# Side-chain swaps in a minibinder against Toxin RelE3

A tyrosine on a loop near the end of the chain marks this site on Toxin RelE3, from Methanomicrobia. The site also takes in strands bearing hydrophobic side chains and a helix bearing charged ones.

Target sequence: MYSILYSPGARRDLQKLPIDVAKRIVTAIREIQDDPKAHAKKLKGSPKSPLYSLRIGEYRVIMSIDGDKLIIFVIEVGHRSVIYRKS

Starting 90-residue minibinder: MSIDERAFRRRSENLLETIREALISPAAAAGVMRLAAFLAEMPGVDPDDRRRFLSSALDLMISIGRSSDDPDVREALELARRERERLRRQ

Folding the sequences together gives this model.
């Protein structure tokens, strides 16, 4: 099972959201802990060290996923209209 | 400033904050290395900006991580020192 770590930026992003939305996002990330790469999509243009995007309603989570160390590192959280997914 | 450049700067700042806060854990070390690798390959960024940020991140990791006894942090430091040397040879 993967461990989840939230970056300082991701923590600030979550603090800006309504509490029920933030809870939904945290819950959704926990729900994919067993196999995060099966549920998240690679960002384009970074084949060697990709970042991943998880969609939760109108929100997106940007994370890195390390399969060797079993780490999900949450980098950014935001509404799809403001979060950058292209690389 | 372009959308790509804004994202690069935002994520670079987040990387530096992460290094300052969390290099003492395996999860932070893994995340730091993956985000740094992504930023090194991110297109649409001024090459000089990319080099300066990567060099700054590597210097910071080496400076802060020097005092850590955690084996995963020490492994990340060895990789960071090697990458810094490679960048300096360019």
């Amino acid at each position: 099972m993967y461990s989840i770590l939230y970056s300082p930026g991701a923590r600030r992003d979550l603090q800006k959201l309504p509490i029920d939305v933030a809870k939904r996002i945290v819950t959704a990330i926990r729900e994919i802990q067993d196999d995060p790469k099966a549920h998240a999509k690679k960002l384009k243009g970074s084949p060697k060290s990709p970042l991943y995007s998880l969609r939760i309603g109108e929100y997106r989570v940007i994370m890195s996923i390390d399969g060797d160390k079993l780490i999900i590192f949450v980098i950014e959280v935001g509404h799809r209209s403001v979060i950058y997914r292209k690389s | 400033m372009s959308i790509d450049e804004r994202a690069f700067r935002r994520r670079s700042e987040n990387l530096l904050e992460t290094i300052r806060e969390a290099l003492i854990s395996p999860a932070a070390a893994a995340g730091v290395m993956r985000l740094a690798a992504f930023l090194a390959e991110m297109p649409g960024v001024d090459p000089d900006d990319r080099r300066r940020f990567l060099s700054s991140a590597l210097d910071l990791m080496i400076s802060i991580g020097r005092s850590s006894d955690d084996p995963d942090v020490r492994e990340a430091l060895e990789l960071a020192r090697r990458e810094r040397e490679r960048l300096r040879r360019q």

Every structure and change in binding described here is computed, and none is measured. Each trial makes one or two swaps in the reference, meaning the best design so far, which at first is the starting design.

## Trial 1: Arg11Val and Arg34His

Does the binder attach better after Arg11Val and Arg34His? No, it is predicted to attach less well.

In the reference, binder Arg11 on helix 1 forms a salt bridge with target Glu76 and a hydrogen bond to the backbone of target Tyr84. Binder Arg34 on helix 2 pairs with target Asp66. The variant cannot be placed reliably on the target. Losing these charge pairs is a likely cause, though neither swap is tested alone.

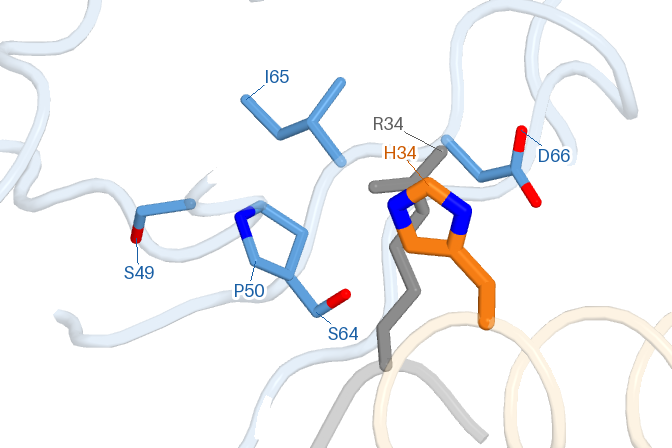
Arg34His near target Ser49, Ser64 and Asp66, with the old side chain gray, the new one orange and target residues blue. The close-ups each come from a single predicted structure, whose polar contacts are dashed; only those that persist from model to model count as bonds in the text.

## Trial 2: Gly31Tyr

What is the net effect of Gly31Tyr? It is a net loss in predicted binding.

Binder Gly31, on helix 2, only grazes target Ser64 and Phe73. Glycine can let a helix lie close against a surface, so there may be no room for a tyrosine ring. The variant's placement is too uncertain to confirm this.

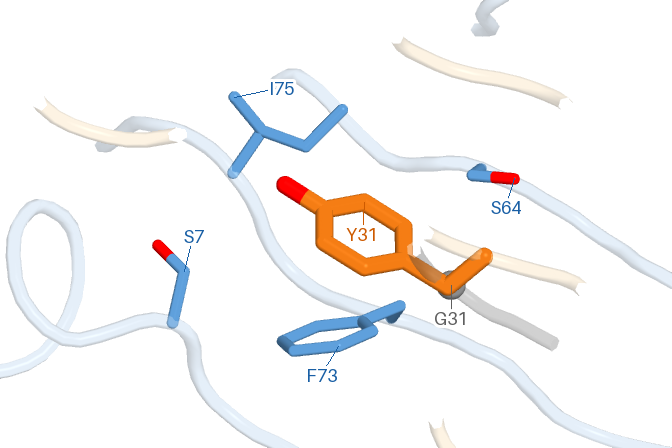
Gly31Tyr beside target Ser64, Phe73 and Ile75.

## Trial 3: Ala28Lys

Will Ala28Lys let the binder engage the target more strongly? No, the modelled engagement is weaker.

Binder Ala28, on helix 2, brushes target Leu5. A long, charged lysine is plausibly a poor neighbour for that hydrophobic side chain, but no dependable arrangement of the complex emerges to show it.

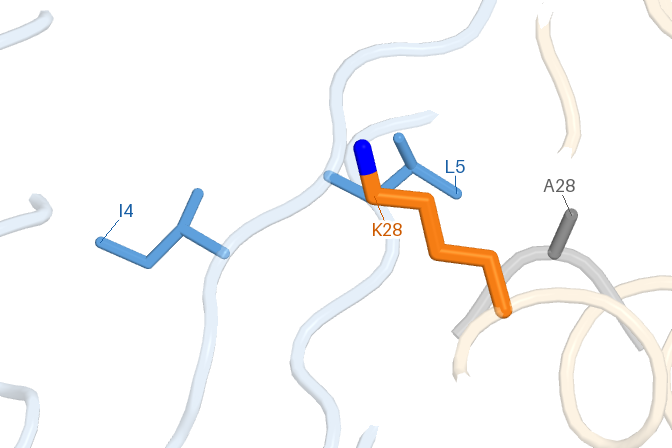
Ala28Lys near target Ile4 and Leu5, with the variant laid onto the reference's pose.

## Trial 4: Asn14Asp

Could Asn14Asp cost the binder some of its grip? Yes, the predicted grip loosens.

Binder Asn14, on helix 1, hydrogen-bonds to target Ser7 and to the backbone of target Gly9 and Ile75. Aspartate has nearly the same shape, but it is charged and lacks the amide's hydrogen-bond donor. That probably upsets the network, and the variant finds no clear seat on the target.

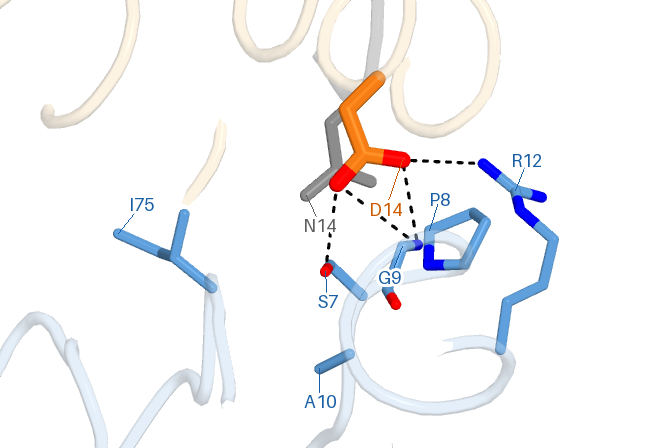
Asn14Asp among target Ser7, Gly9 and Ile75.

## Trial 5: Gly31Asp

What does Gly31Asp do to binding? It is predicted to impair it.

The light contact of binder Gly31 with target Ser64 and Phe73 again gives way to an uncertain complex. Since an aromatic ring and a short acid both do worse than glycine, lack of space is the simplest inference.

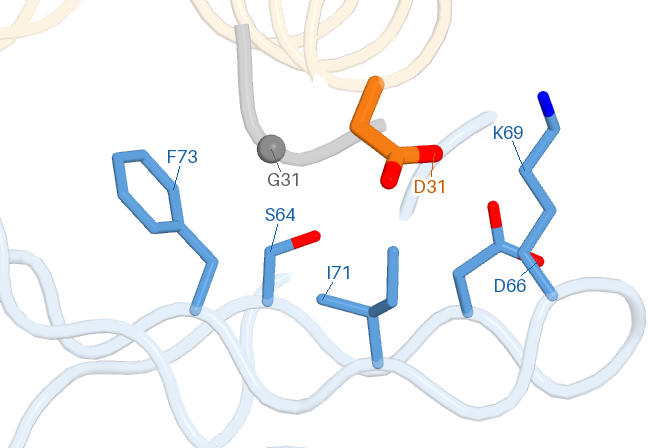
Gly31Asp near target Ser64, Asp66 and Phe73.

## Trial 6: Glu21Asp and Glu41Met

Is binding lower or higher after Glu21Asp and Glu41Met? Computed binding is lower.

Binder Glu21, on helix 1, rests against target Pro8 and forms a salt bridge with the target's Arg11. Binder Glu41, on helix 2, skims the target loop from Ser46 to Lys48. The shorter aspartate may struggle to reach its partner, but with two swaps and no trustworthy structure the cause stays open.

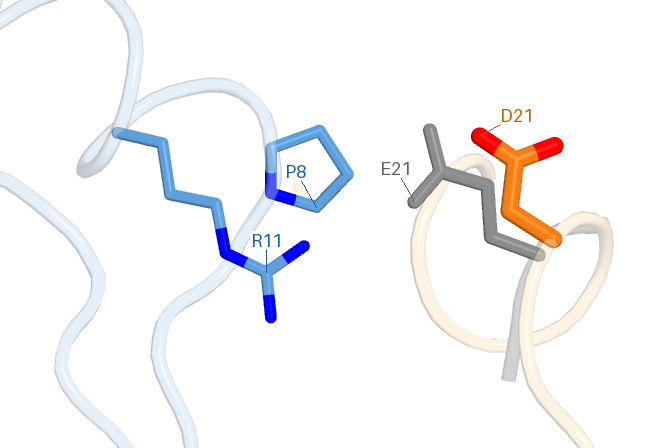
Glu21Asp beside target Pro8 and Arg11.

## Trial 7: Asn14Ser and Ala27Val

Does the binder attach better with Asn14Ser and Ala27Val? No, it is expected to attach less well.

Serine is probably too short to reproduce the hydrogen bonds of binder Asn14. Valine adds a branched side chain on helix 2, where binder Ala27 meets target Ile71. Either could matter, and the new contacts cannot be read with confidence. The starting design remains the reference.

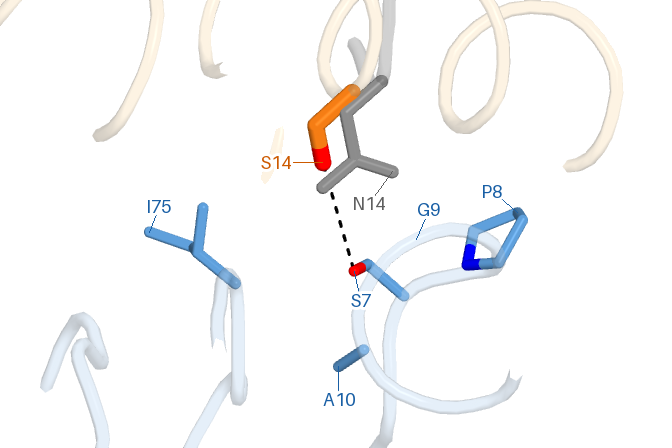
Asn14Ser among target Ser7, Gly9 and Ile75.

## Trial 8: Ile3Arg and Ala27Arg

What is the net effect of Ile3Arg with Ala27Arg? It is a large net gain in predicted binding, and both swaps enter the reference.

On helix 1, binder Arg3 lies against target Tyr84, as the isoleucine does before the swap. Binder Arg27 trades alanine's contact with target Ile71 for a hydrogen bond to the backbone of target Lys69. Arginine suits such a role, with a long stem that carries hydrogen-bond donors out to a carbonyl.

Elsewhere, binder Leu35 now meets target Leu51, and binder Phe38 gains target Ser49 and Pro50. Binder Glu21 loses target Pro8, while binder Arg34 loses target Ser49 and Ser64. The new hydrogen bond and the repacking may both help, but neither swap can take the credit alone.

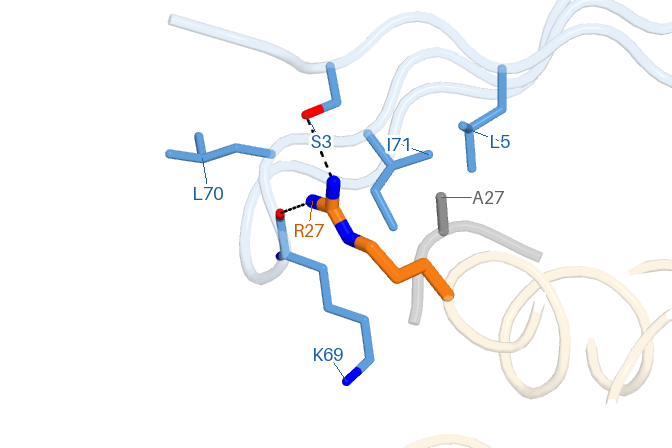
Ala27Arg near target Ser3, Lys69 and Ile71.

## Trial 9: Val32Leu

Will Val32Leu let the binder engage more strongly? No, less strongly, by prediction.

Binder Val32, on helix 2, only just reaches target Phe73, whereas leucine sits against the ring. Other packing appears too, including binder Leu15 against that same ring. However, binder Asn14 loses its hydrogen bonds to target Ser7 and Gly9. The extra bulk may shift helix 1, giving up polar contacts worth more than the added packing.

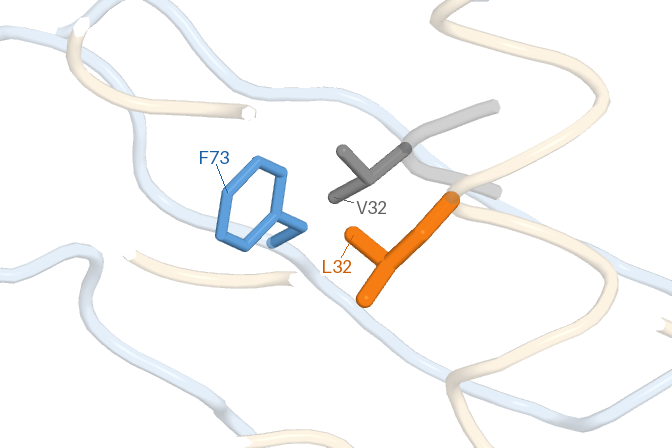
Val32Leu beside target Phe73.

## Trial 10: Val32Ser and Phe38Gly

Could Val32Ser and Phe38Gly cost the binder some grip? Yes, the modelled grip loosens greatly.

Binder Phe38, on helix 2, covers target Ser46, Ser49, Pro50 and Ser87, while glycine keeps only faint contact with the first two. Binder Ser32, like valine, hardly reaches target Phe73. Despite gains elsewhere, binder Arg27 also loses its hydrogen bond to target Lys69. Removing the ring looks the likelier cause, although the trial does not isolate it.

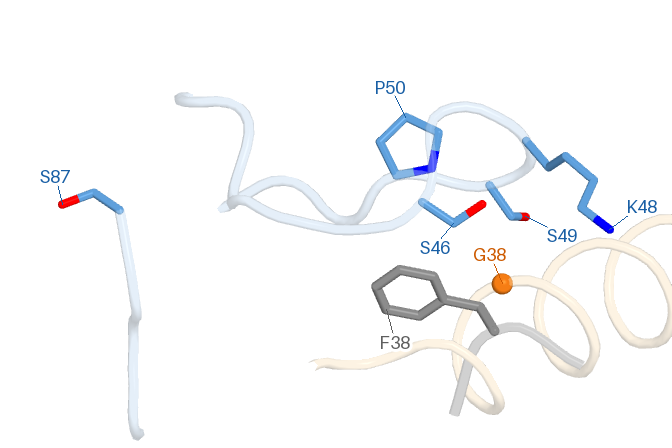
Phe38Gly near target Ser46, Ser49, Pro50 and Ser87.

## Trial 11: Asn14Asp

What does Asn14Asp do now that the reference carries Arg3 and Arg27? It severely impairs predicted binding.

Binder Asn14 still links target Ser7, Gly9 and Ile75 in the reference, and the aspartate variant again has no convincing fit. A loss in both backgrounds suggests that this spot needs the neutral amide.

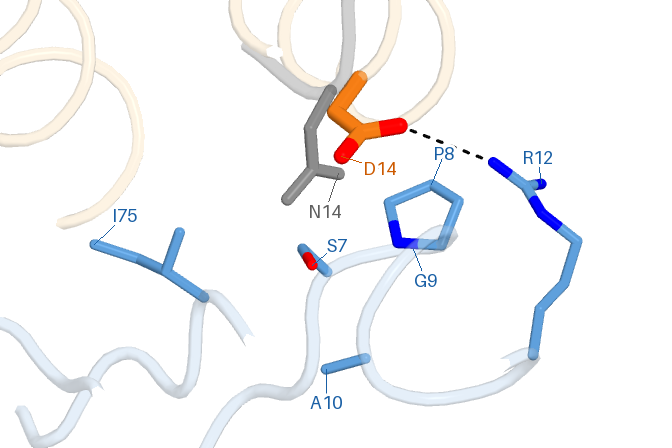
Asn14Asp with target Ser7, Gly9, Arg12 and Ile75.

## Trial 12: Asp4Ala

Is binding lower or higher after Asp4Ala? It is predicted to be higher, and Ala4 joins the reference.

Binder Asp4, on helix 1, both touches and hydrogen-bonds to target Tyr84. Alanine keeps the packing without the bond, and binder Met42 now reaches the tyrosine too. A small, nonpolar, helix-favoring residue may serve better here than a charge that must shed water to approach the ring.

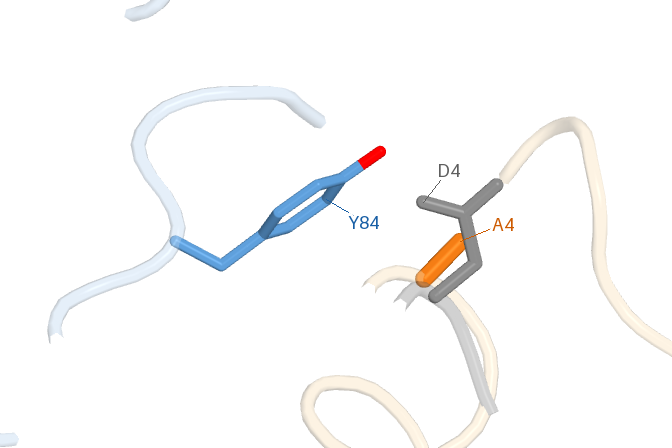
Asp4Ala beside target Tyr84.

## Trial 13: Ala4Ser

Does the binder attach better after Ala4Ser? No, the computed attachment is poorer.

Binder Ser4 leans on target Tyr84 as alanine does, and binder Phe38 gains contact with target Leu51, so the contacts do not explain the loss. Serine's polarity and weaker helix preference, both shared with aspartate, are possible reasons.

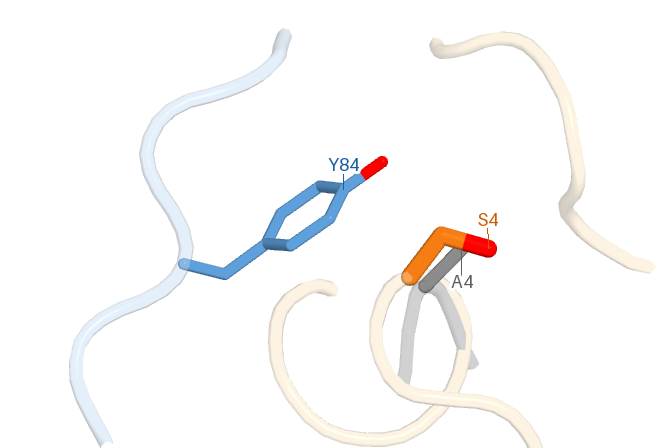
Ala4Ser beside target Tyr84.

## Trial 14: Ala4Leu and Val32Met

What is the net effect of Ala4Leu with Val32Met? The prediction is a large net loss in binding.

In this reference, binder Ala4 sits against target Tyr84 and binder Val32 against target Phe73. Both swaps add bulk beside an aromatic ring, and the variant cannot be positioned with any certainty. Crowding at either spot could be responsible.

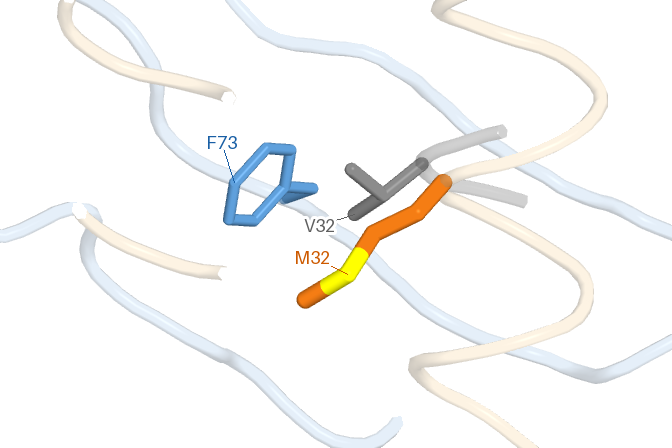
Val32Met beside target Phe73.

## Trial 15: Glu17Arg

Will Glu17Arg let the binder engage more strongly? No, it is expected to engage far less strongly.

Binder Glu17, on helix 1, lies against target Pro8 and forms a salt bridge with target Arg12. Reversing the charge probably turns attraction into repulsion, though there is no reliable model of the new contacts.

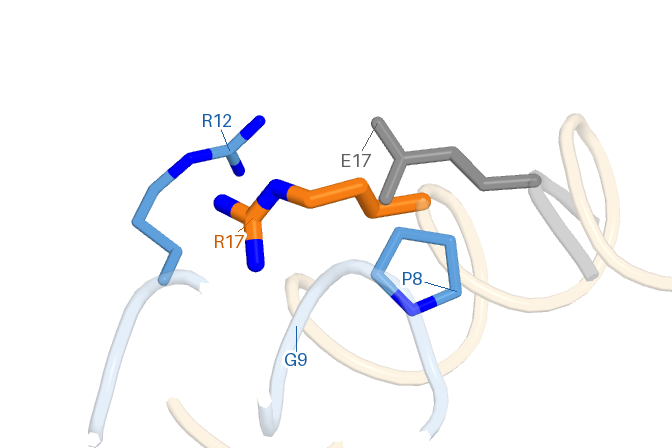
Glu17Arg near target Pro8, Gly9 and Arg12.

## Trial 16: Ser25His

Could Ser25His cost the binder some of its grip? No, the predicted grip tightens, and His25 is carried forward.

Binder position 25 lies in the loop between helices 1 and 2, where neither serine nor histidine keeps lasting contact with the target. The contacts leave this gain unexplained, and an effect on the loop's shape is only a guess.

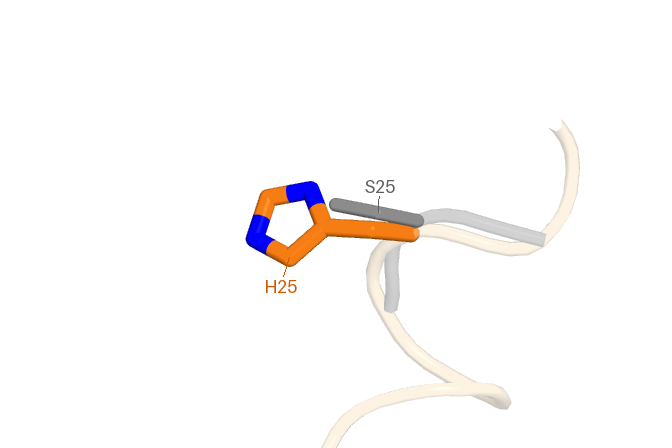
Ser25His, with no target residue close enough to be drawn.

## Trial 17: Glu17Phe

What does Glu17Phe do to binding? It impairs the modelled binding.

Binder Phe17 keeps the contact with target Pro8 but cannot form the salt bridge with target Arg12. Removing the charge costs less here than reversing it does in trial 15, which fits the idea that the charge pair matters.

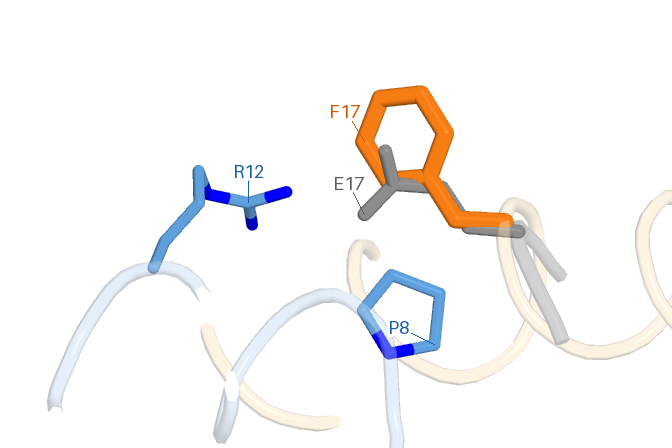
Glu17Phe beside target Pro8 and Arg12.

## Trial 18: Ala7Phe and Arg11Glu

Is binding lower or higher after Ala7Phe and Arg11Glu? Predicted binding is far lower.

On helix 1, binder Ala7 touches target Tyr84, while binder Arg11 pairs with target Glu76 and hydrogen-bonds to the backbone of target Tyr84 and Lys86. The variant has no well-defined placement. Glutamate would face a like charge and phenylalanine may crowd the tyrosine, but their effects cannot be separated.

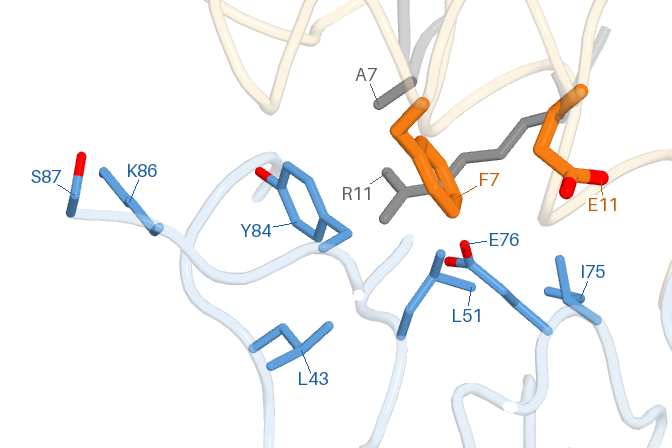
Arg11Glu and Ala7Phe near target Glu76, Tyr84 and Lys86.

## The design with Ile3Arg, Asp4Ala, Ser25His and Ala27Arg

The best design overall comes from trial 16, and its predicted binding ranks far above the start's. In its confidently modelled interface, binder Arg27 also hydrogen-bonds to target Ser3 and rests on target Ile71.

Final sequence: MSRAERAFRRRSENLLETIREALIHPRAAAGVMRLAAFLAEMPGVDPDDRRRFLSSALDLMISIGRSSDDPDVREALELARRERERLRRQ

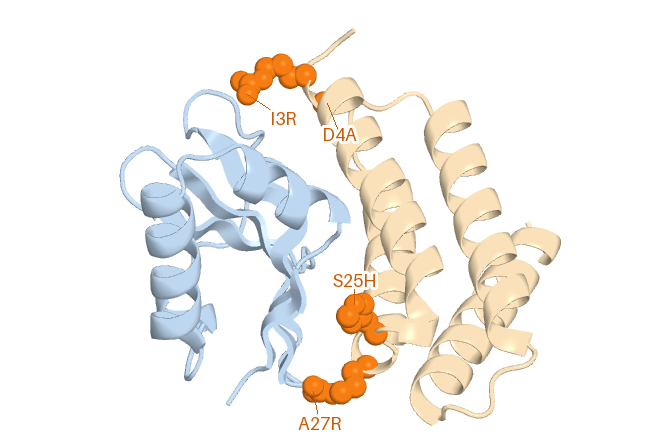
The whole final complex, with the target pale blue, the binder pale orange and the side chains that differ from the start as orange spheres.

## What this target wants from a binder

Along binder helix 1, the predictions favor matched polar partners: Arg11 for target Glu76, Glu17 for target Arg12, Glu21 for the target's Arg11, and the amide of Asn14 for target Ser7 and nearby backbone. Single swaps support binder positions 14 and 17 most directly. Around target Tyr84, they favor alanine at binder position 4, with Arg3 and Ala7 alongside in the best design.

On binder helix 2, the favored pattern is small residues at 28 and 31, valine at 32 against target Phe73, an aromatic ring at 38 over target Pro50, and arginine at 27 reaching the backbone of target Lys69. The last two rest on paired swaps. Histidine is favored at binder loop position 25, for reasons that remain unclear.

The predictions discourage reversing paired charges, replacing the asparagine's amide, and adding bulk where small binder residues already sit close to the target.